# Reading a minibinder interface, substitution by substitution

Let's begin with a phenylalanine, set in a loop of the target where the binder's first and third helices came together. The target was a DUF4878 domain-containing protein from Porphyromonas, and its partner was a 90-residue minibinder. Nobody measured binding here; every structure and outcome was a computed prediction.

The target sequence: MFAGMMLTSCGGADPKEAAQAAVEAELAGDFEKLYSLLTTEDRDAVTLDSFNRHYSIPSDLADAMELIPEVKDAIKSEKFESQINGEAAVVTYFITLPDFSNMGSLSIADAQELLLVKGKKLSDMPAAIQQKIIDSVKANGVSTISHPKQMQLKREGDEWKVSMGLADQIQNNKRIRTVYDVAPITE

The starting binder: DDAGVFSEILTIGSLVEDLQKEVEKAKKNGADRKLLEKVLSLAKIARDLAREMIEEVEKKDGDDAVMEMLNKLLKDSKSIIRQTEELLAQ

In silico complex, binder last:
Amino acid sequence: MFAGMMLTSCGGADPKEAAQAAVEAELAGDFEKLYSLLTTEDRDAVTLDSFNRHYSIPSDLADAMELIPEVKDAIKSEKFESQINGEAAVVTYFITLPDFSNMGSLSIADAQELLLVKGKKLSDMPAAIQQKIIDSVKANGVSTISHPKQMQLKREGDEWKVSMGLADQIQNNKRIRTVYDVAPITE
Amino acid sequence: DDAGVFSEILTIGSLVEDLQKEVEKAKKNGADRKLLEKVLSLAKIARDLAREMIEEVEKKDGDDAVMEMLNKLLKDSKSIIRQTEELLAQ
């Protein structure tokens, strides 16, 4: 009873719980944890090392999260819903991200300066400009965008595992997608 | 892998927001023609940057949230261009 209940209720016995764990790992950039939540089929298709090389938190986003804690706090997932059909499940949810297009105003002079600088990260901007952005966030908060997402899962014994279809993606030269995969800019 | 996409969206968005404020001031109070010509030039740069980024993100089948941010920047940049051209025509 107790051991059976723990196996049934622990480690993804509910597809919503398995999906939540996977999304939380992805949002935290814990791709080793995410990999451990994948189906056996996916783990056989792609090594952990290869999986880690295809995923990262974009460095400009990571930089912004470090400099402005409110940016990190705005990233979340919510409204998980599941539909189970035998040994397969689909979980839908929403991902919330900071809306970087709406984080504050800079003067024309400051904006022209930024267009001339090759820096790609908030921490590379002039300190006065960084402070204006930080002050705007503190005064107005962080605007966000939410988008619906879904996740496929398959039951393996008493657990639900995330099915990313990695074998098919690799066989067809398709990218592995994550919440943070804003564009596959490097190959 | 680092894309720099979020930082670029922040930069263009901050510029576009300020340019919109300048257009609103010009509608209310009038503006120096030289300032309006600068606003127009910068809005065209913002439009072109947003358009280029949209093409890159679409080519790589990028995230819908990023596309929404970029499309907003493109739309706002085009609106500023139109409003500024109208002011310069007066």

That phenylalanine was target F100. At the start, binder F6, I9 and L10 met it from helix 1, and binder M69 from helix 3. Farther along, helices 1 and 2 lay against a target helix carrying I108. Each round changed the binder and compared it with the parent sequence, meaning the best design up to that point.

## Round 1: F6Y

With F6Y, the binder was predicted to hold the target far more loosely. F6, in helix 1, had nestled among target P58, D60, L61, F100 and V182. Tyrosine added only a hydroxyl, but the variant could not be placed reliably, so no new contacts explained the drop. The parent sequence stood.

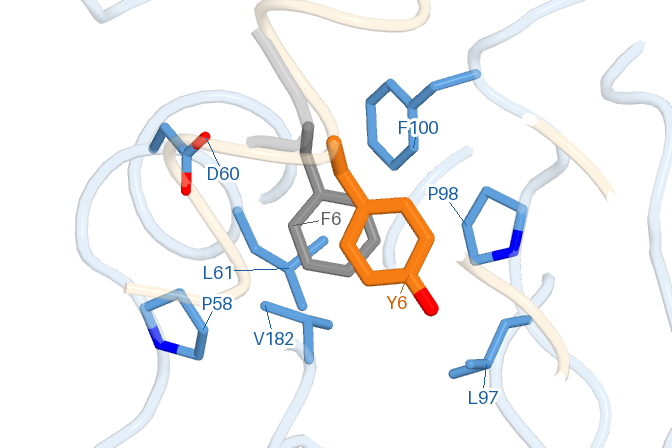
F6Y laid onto the earlier pose, with the old side chain gray, the new one orange, and target residues including P58, L61 and F100 blue. In every panel, a dashed line is a polar contact in that particular model; the text goes by what most predictions agree on, which may be fewer bonds.

## Round 2: A3D + K60N

A3D + K60N left predicted binding essentially unchanged. In the binder's opening loop, D3 gained a hydrogen bond to target S59, while in helix 2, N60 gave up the lysine's contact with target P184. Binder D61 also lost its salt bridge to target R177. Gains and losses may have cancelled, and neither substitution was kept.

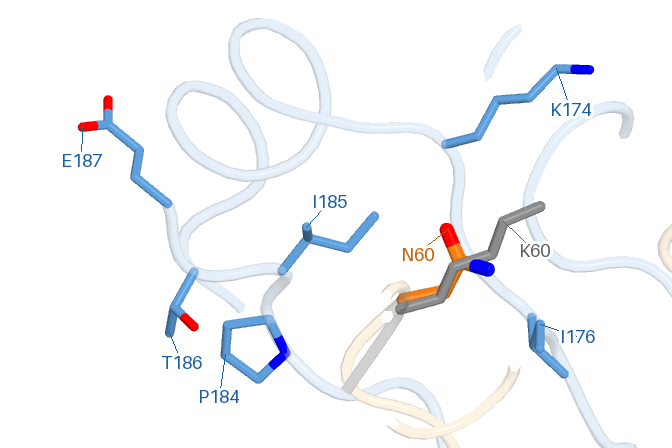
K60N near target I176, P184 and I185.

## Round 3: L10V

L10V appeared detrimental to modelled binding and was dropped. From helix 1, leucine had reached target F100 and I133. Valine kept F100 and met target M103 and L122, but lost I133. Its shorter, branched side chain probably filled this hydrophobic space less well, and valine is also less comfortable in a helix.

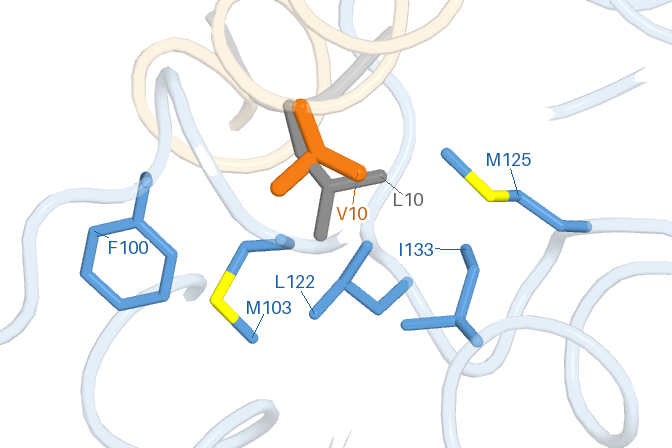
L10V among target F100, M103, L122 and I133.

## Round 4: E17K + D64E

Following E17K + D64E, the complex was predicted to be more stable. In helix 1, E17 had rested against target G104 and S105, whereas K17 hydrogen-bonded to target N102. In helix 3, D64 had only grazed target H147, and the longer glutamate settled against it. Extra reach at either position may have helped, outweighing binder D61's lost bonds to target R177. Both substitutions entered the parent sequence.

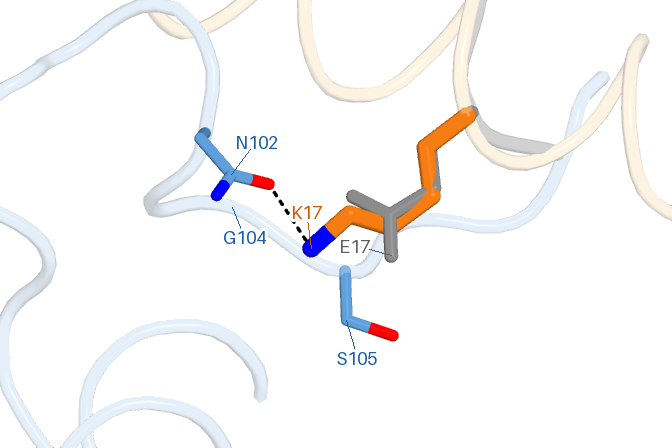
E17K beside target N102, G104 and S105.

## Round 5: F6Y

As for F6Y on this new background, the variant was expected to bind much like the parent sequence. Tyrosine preserved the contacts with target P58, D60, L61 and F100, including the backbone hydrogen bond to D60. Notice the contrast with round 1: the effect apparently depended on the rest of the binder, though the contacts did not reveal how. F6 stayed.

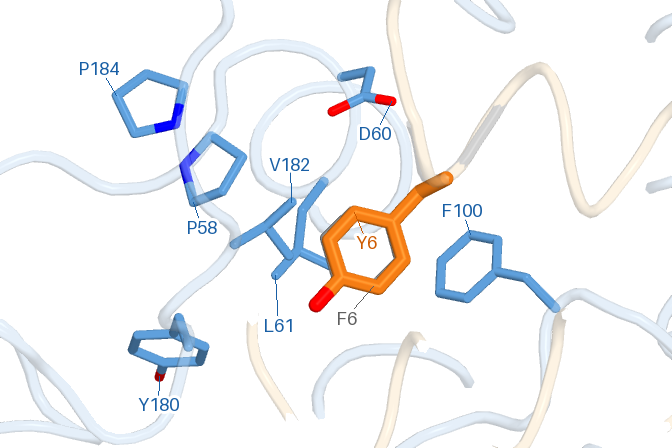
F6Y with target P58, D60, L61 and F100.

## Round 6: S7N + L49F

S7N + L49F weakened predicted binding. S7, in helix 1, had hydrogen-bonded to the backbone of target K120; asparagine merely leaned on K120 and K121. In helix 2, F49 lost the leucine's contact with target L115. Binder E8 also came near the like-charged target D60. Any of these could have contributed, and the pair was set aside.

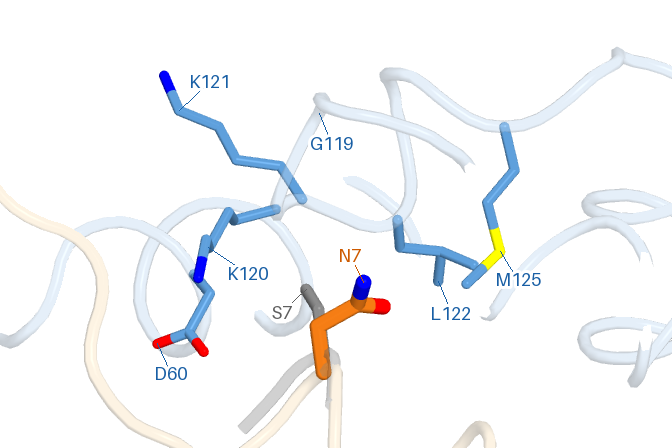
S7N near target D60, K120 and K121.

## Round 7: G4F + L73R

G4F + L73R appeared severely detrimental to computed binding, and no dependable arrangement emerged. G4, in the opening loop, had brushed target D60, and L73, in helix 3, had lain against target S101. Bulk replacing a flexible glycine might have been responsible, as might charge replacing a hydrophobic contact. Neither went forward.

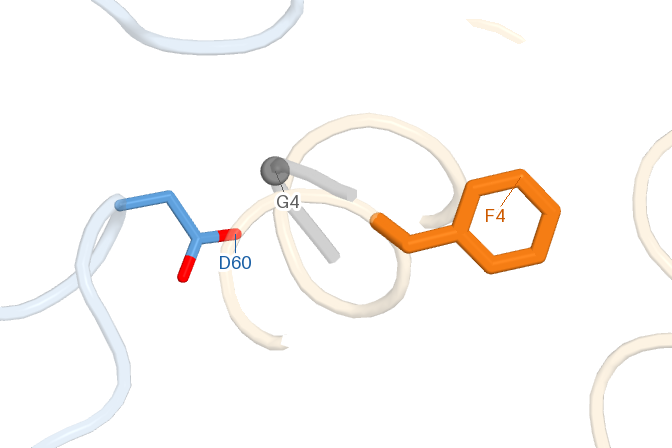
G4F beside target D60.

## Round 8: V5F + L42E

Following V5F + L42E, the modelled complex was less stable. In helix 1, F5 retained the backbone hydrogen bond to target D60, but in helix 2, E42 lost the leucine's contact with target Q112. The binder shifted, its F6 leaving target P58, D60 and L61 for M103, K120 and K121. That displacement plausibly carried the cost, whichever substitution drove it. Both were discarded.

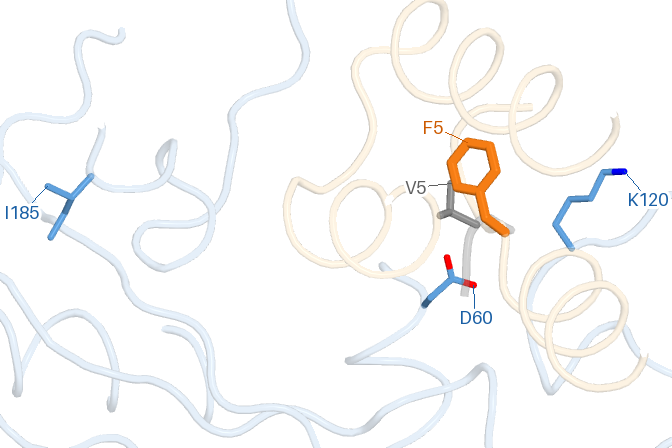
V5F with target D60, K120 and I185.

## Round 9: F6I

With F6I, the binder was predicted to hold on about as tightly as the parent sequence. Isoleucine let go of target P58 but still met D60, L61 and F100, and neighbouring binder S7 picked up target K121 and L122. An aromatic ring therefore seemed dispensable here. With no advantage to isoleucine, F6 remained.

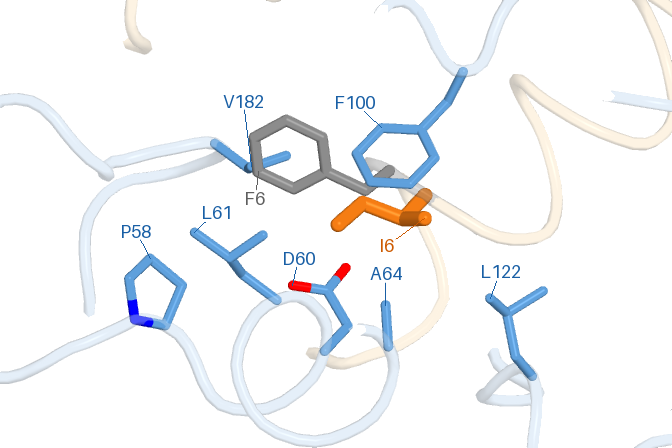
F6I among target P58, D60, L61 and F100.

## Round 10: F6Q

F6Q greatly weakened predicted binding, leaving the binder without a trustworthy placement. Compare this with isoleucine: both removed the ring, but glutamine offered a polar amide to the spot lined by target P58, L61 and F100. The likely requirement was a substantial nonpolar surface. The parent sequence was retained.

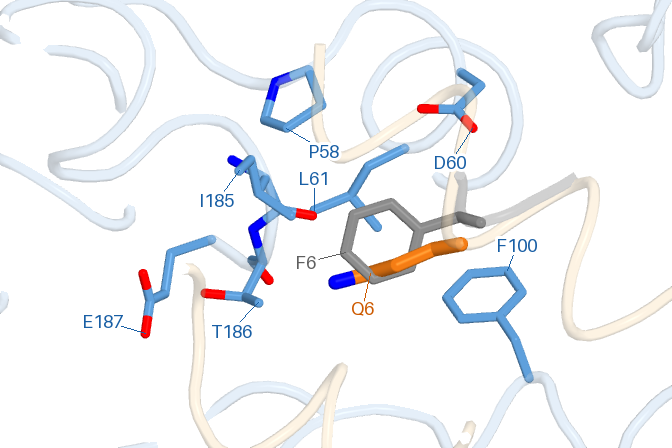
F6Q laid onto the earlier pose, near target P58, D60, L61 and F100.

## Round 11: L10R + E64D

L10R + E64D appeared highly detrimental in the prediction, and the binder's position became uncertain. Arginine brought charge to where L10 had touched target F100 and I133, while aspartate shortened the side chain that had reached target H147. Burying a charge seemed the likelier problem, although this pair could not establish that. Neither was adopted.

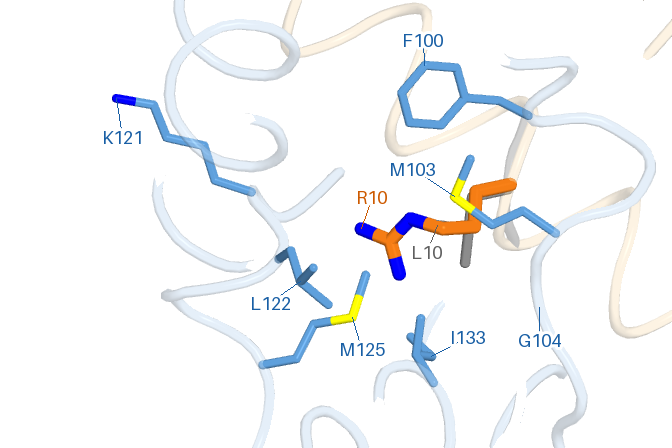
L10R laid onto the earlier pose, among target F100, M103, M125 and I133.

## Round 12: M69V

Following M69V, the computed complex was far less stable. From helix 3, methionine had stretched across target D99, F100 and I145; valine only skimmed S101 and I145. Binder F6 also lost target P58. Because this substitution came alone, it suggested that methionine's long, flexible reach mattered. M69 stayed.

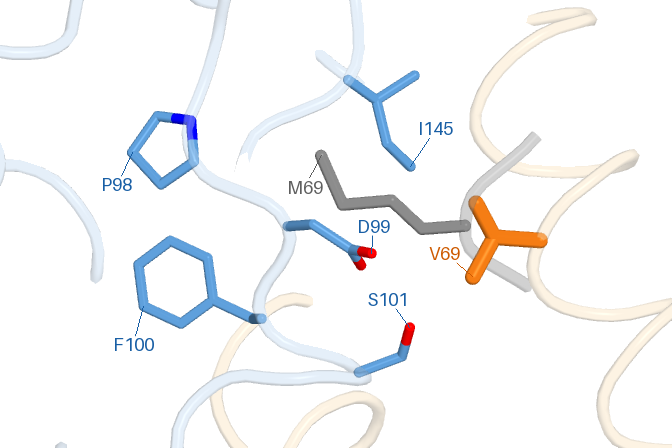
M69V near target D99, F100, S101 and I145.

## Round 13: D18A

With D18A, the binder was predicted to grip the target more tightly. D18, in helix 1, had touched target S107 and I108 and hydrogen-bonded to the I108 backbone. Alanine kept only the packing against I108, while binder E22 gained contact with that residue, and binder E64 and A65 with target V182.

Why might giving up a hydrogen bond pay? Alanine favors helices, and it perhaps spared the cost of stripping water from a carboxylate beside an isoleucine. D18A joined the parent sequence.

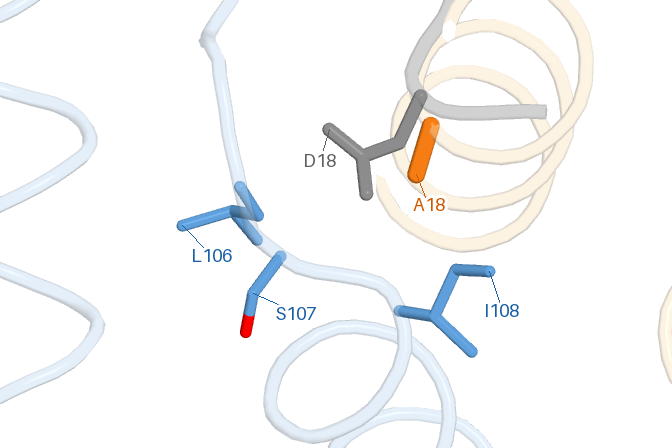
D18A beside target L106, S107 and I108.

## Round 14: I9R + L10F

I9R + L10F sharply weakened modelled binding. In helix 1, I9 had sat against target F100 and S101, whereas arginine made only glancing contacts. F10 kept target F100 and I133 and added L114 and M125, yet the binder moved, and its F6 lost target P58 and L61. Charge, crowding or both may have unseated the helix. The pair was rejected.

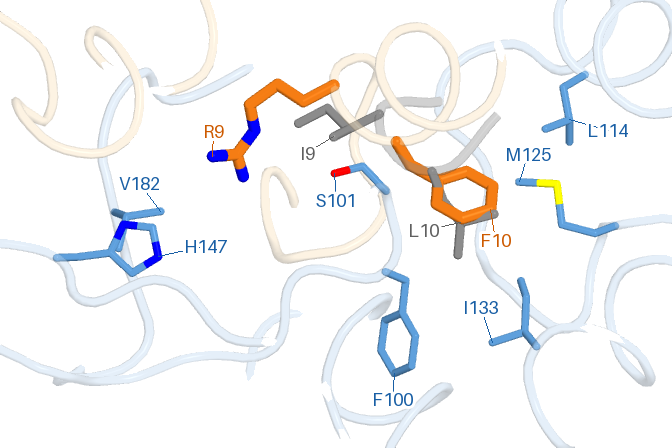
I9R + L10F with target F100, S101, L114, M125 and I133.

## Round 15: A3K + K17R

A3K + K17R appeared beneficial to predicted binding. Binder position 3 hardly reached target G119 before or after. K17 had by now only a faint contact with target N102 and G104, but arginine hydrogen-bonded to N102 and the backbone of S101. Binder K72 also gained a salt bridge to target D99. Arginine's broad donor group offered the more visible explanation, though neither substitution was tested alone. Both were carried forward.

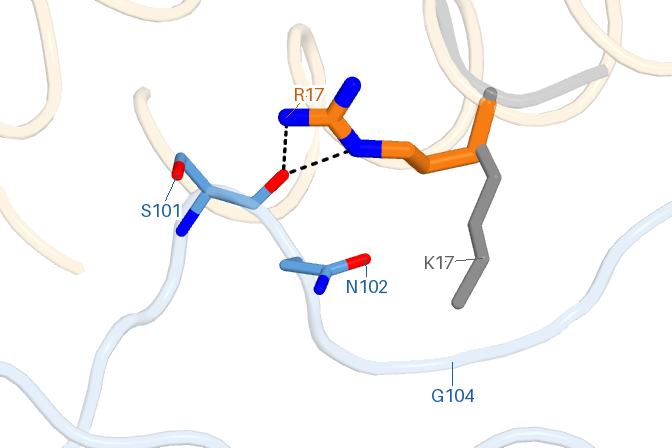
K17R beside target S101, N102 and G104.

## Round 16: F6Y + E8F

Following F6Y + E8F, the complex was computed to be about equally stable. Tyrosine again preserved the contacts with target P58, D60, L61 and F100. Nearby in helix 1, F8 lost the glutamate's contacts with target K118 and G119. A new salt bridge from binder D63 to target K149 may have compensated. The parent sequence did not change.

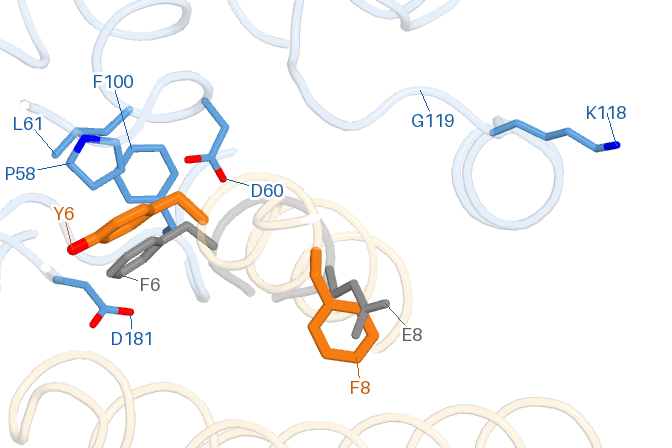
F6Y + E8F with target P58, L61, F100, K118 and G119.

## Round 17: D1H

As for D1H, the variant was expected to bind much as the parent sequence did. Aspartate at the binder's tip had scarcely met target S59, and histidine found no lasting partner. This position probably contributed little either way, and D1 stayed.

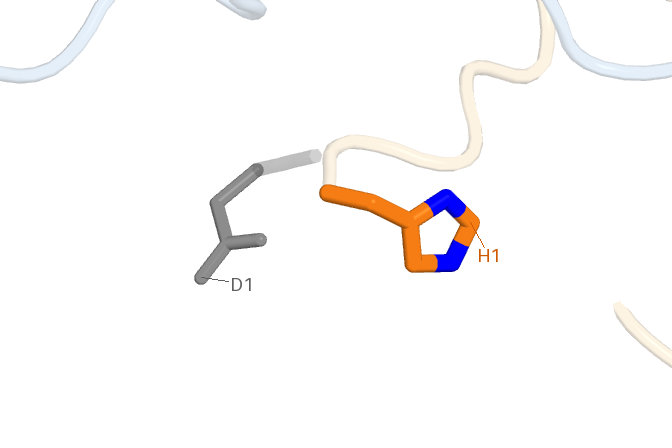
D1H with the old binder laid onto the new pose and no target residue close enough to draw.

## Round 18: K21E + E64D

K21E + E64D weakened predicted binding. In helix 1, E21 lost the lysine's hydrogen bond to target S105. In helix 3, E64 had touched target P184 and made a backbone-to-backbone hydrogen bond with V182; aspartate only brushed target H147. Either loss could have mattered, despite a restored salt bridge between binder D61 and target R177. Neither substitution was kept.

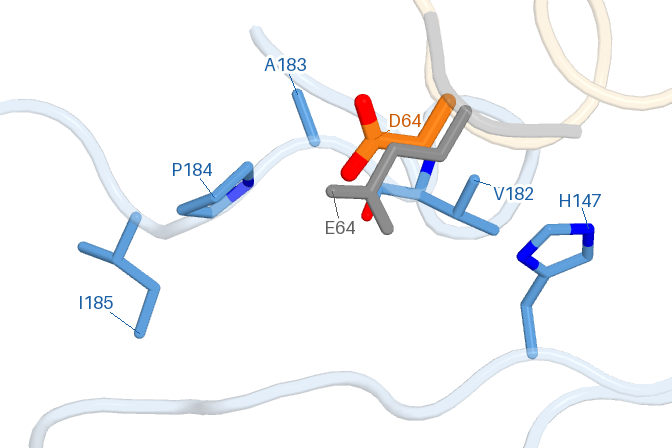
E64D near target H147, V182 and P184.

## What this target wanted

The best design overall came from round 15. It differed from the start by A3K + E17R + D18A + D64E and was predicted to bind far better, with a confidently modelled interface.

Its sequence: DDKGVFSEILTIGSLVRALQKEVEKAKKNGADRKLLEKVLSLAKIARDLAREMIEEVEKKDGDEAVMEMLNKLLKDSKSIIRQTEELLAQ

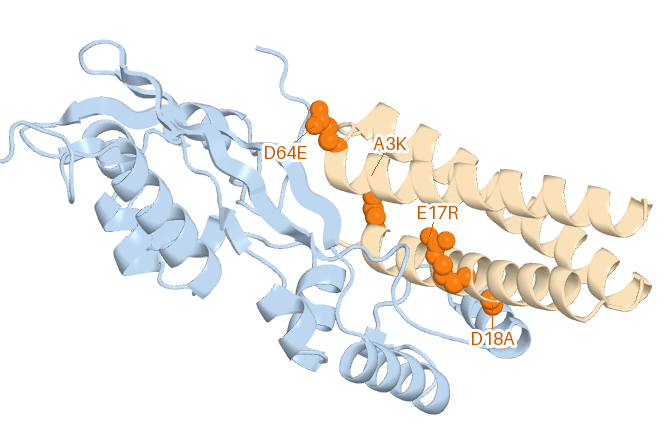
The whole final complex, with the target pale blue, the binder pale orange, and side chains that differ from the start as orange spheres.

So what should we take away? The predictions favored a hydrophobic core around target F100 and its neighbours, built from binder positions 6, 9, 10 and 69. Position 6 accepted phenylalanine or isoleucine, and tyrosine in some backgrounds. Leucine at 10 and methionine at 69 each outperformed valine. Isoleucine at 9 sat against F100, though its contribution was never isolated.

Around that core, the predictions favored alanine over aspartate at binder position 18, facing target I108. On the less certain evidence of paired substitutions, they also favored long hydrogen-bond donors at 17 and 21, facing the target's S101 to S105 loop, and glutamate over aspartate at 64.

What they argued against was glutamine at binder position 6, shorter side chains at 10 or 69 and, again only from pairs, new charge at the hydrophobic positions 9, 10, 42 and 73 or added bulk at 4, 5, 7, 10 and 49. The favored binder kept its core nonpolar and closely fitted, with long polar side chains reaching the surrounding target loops.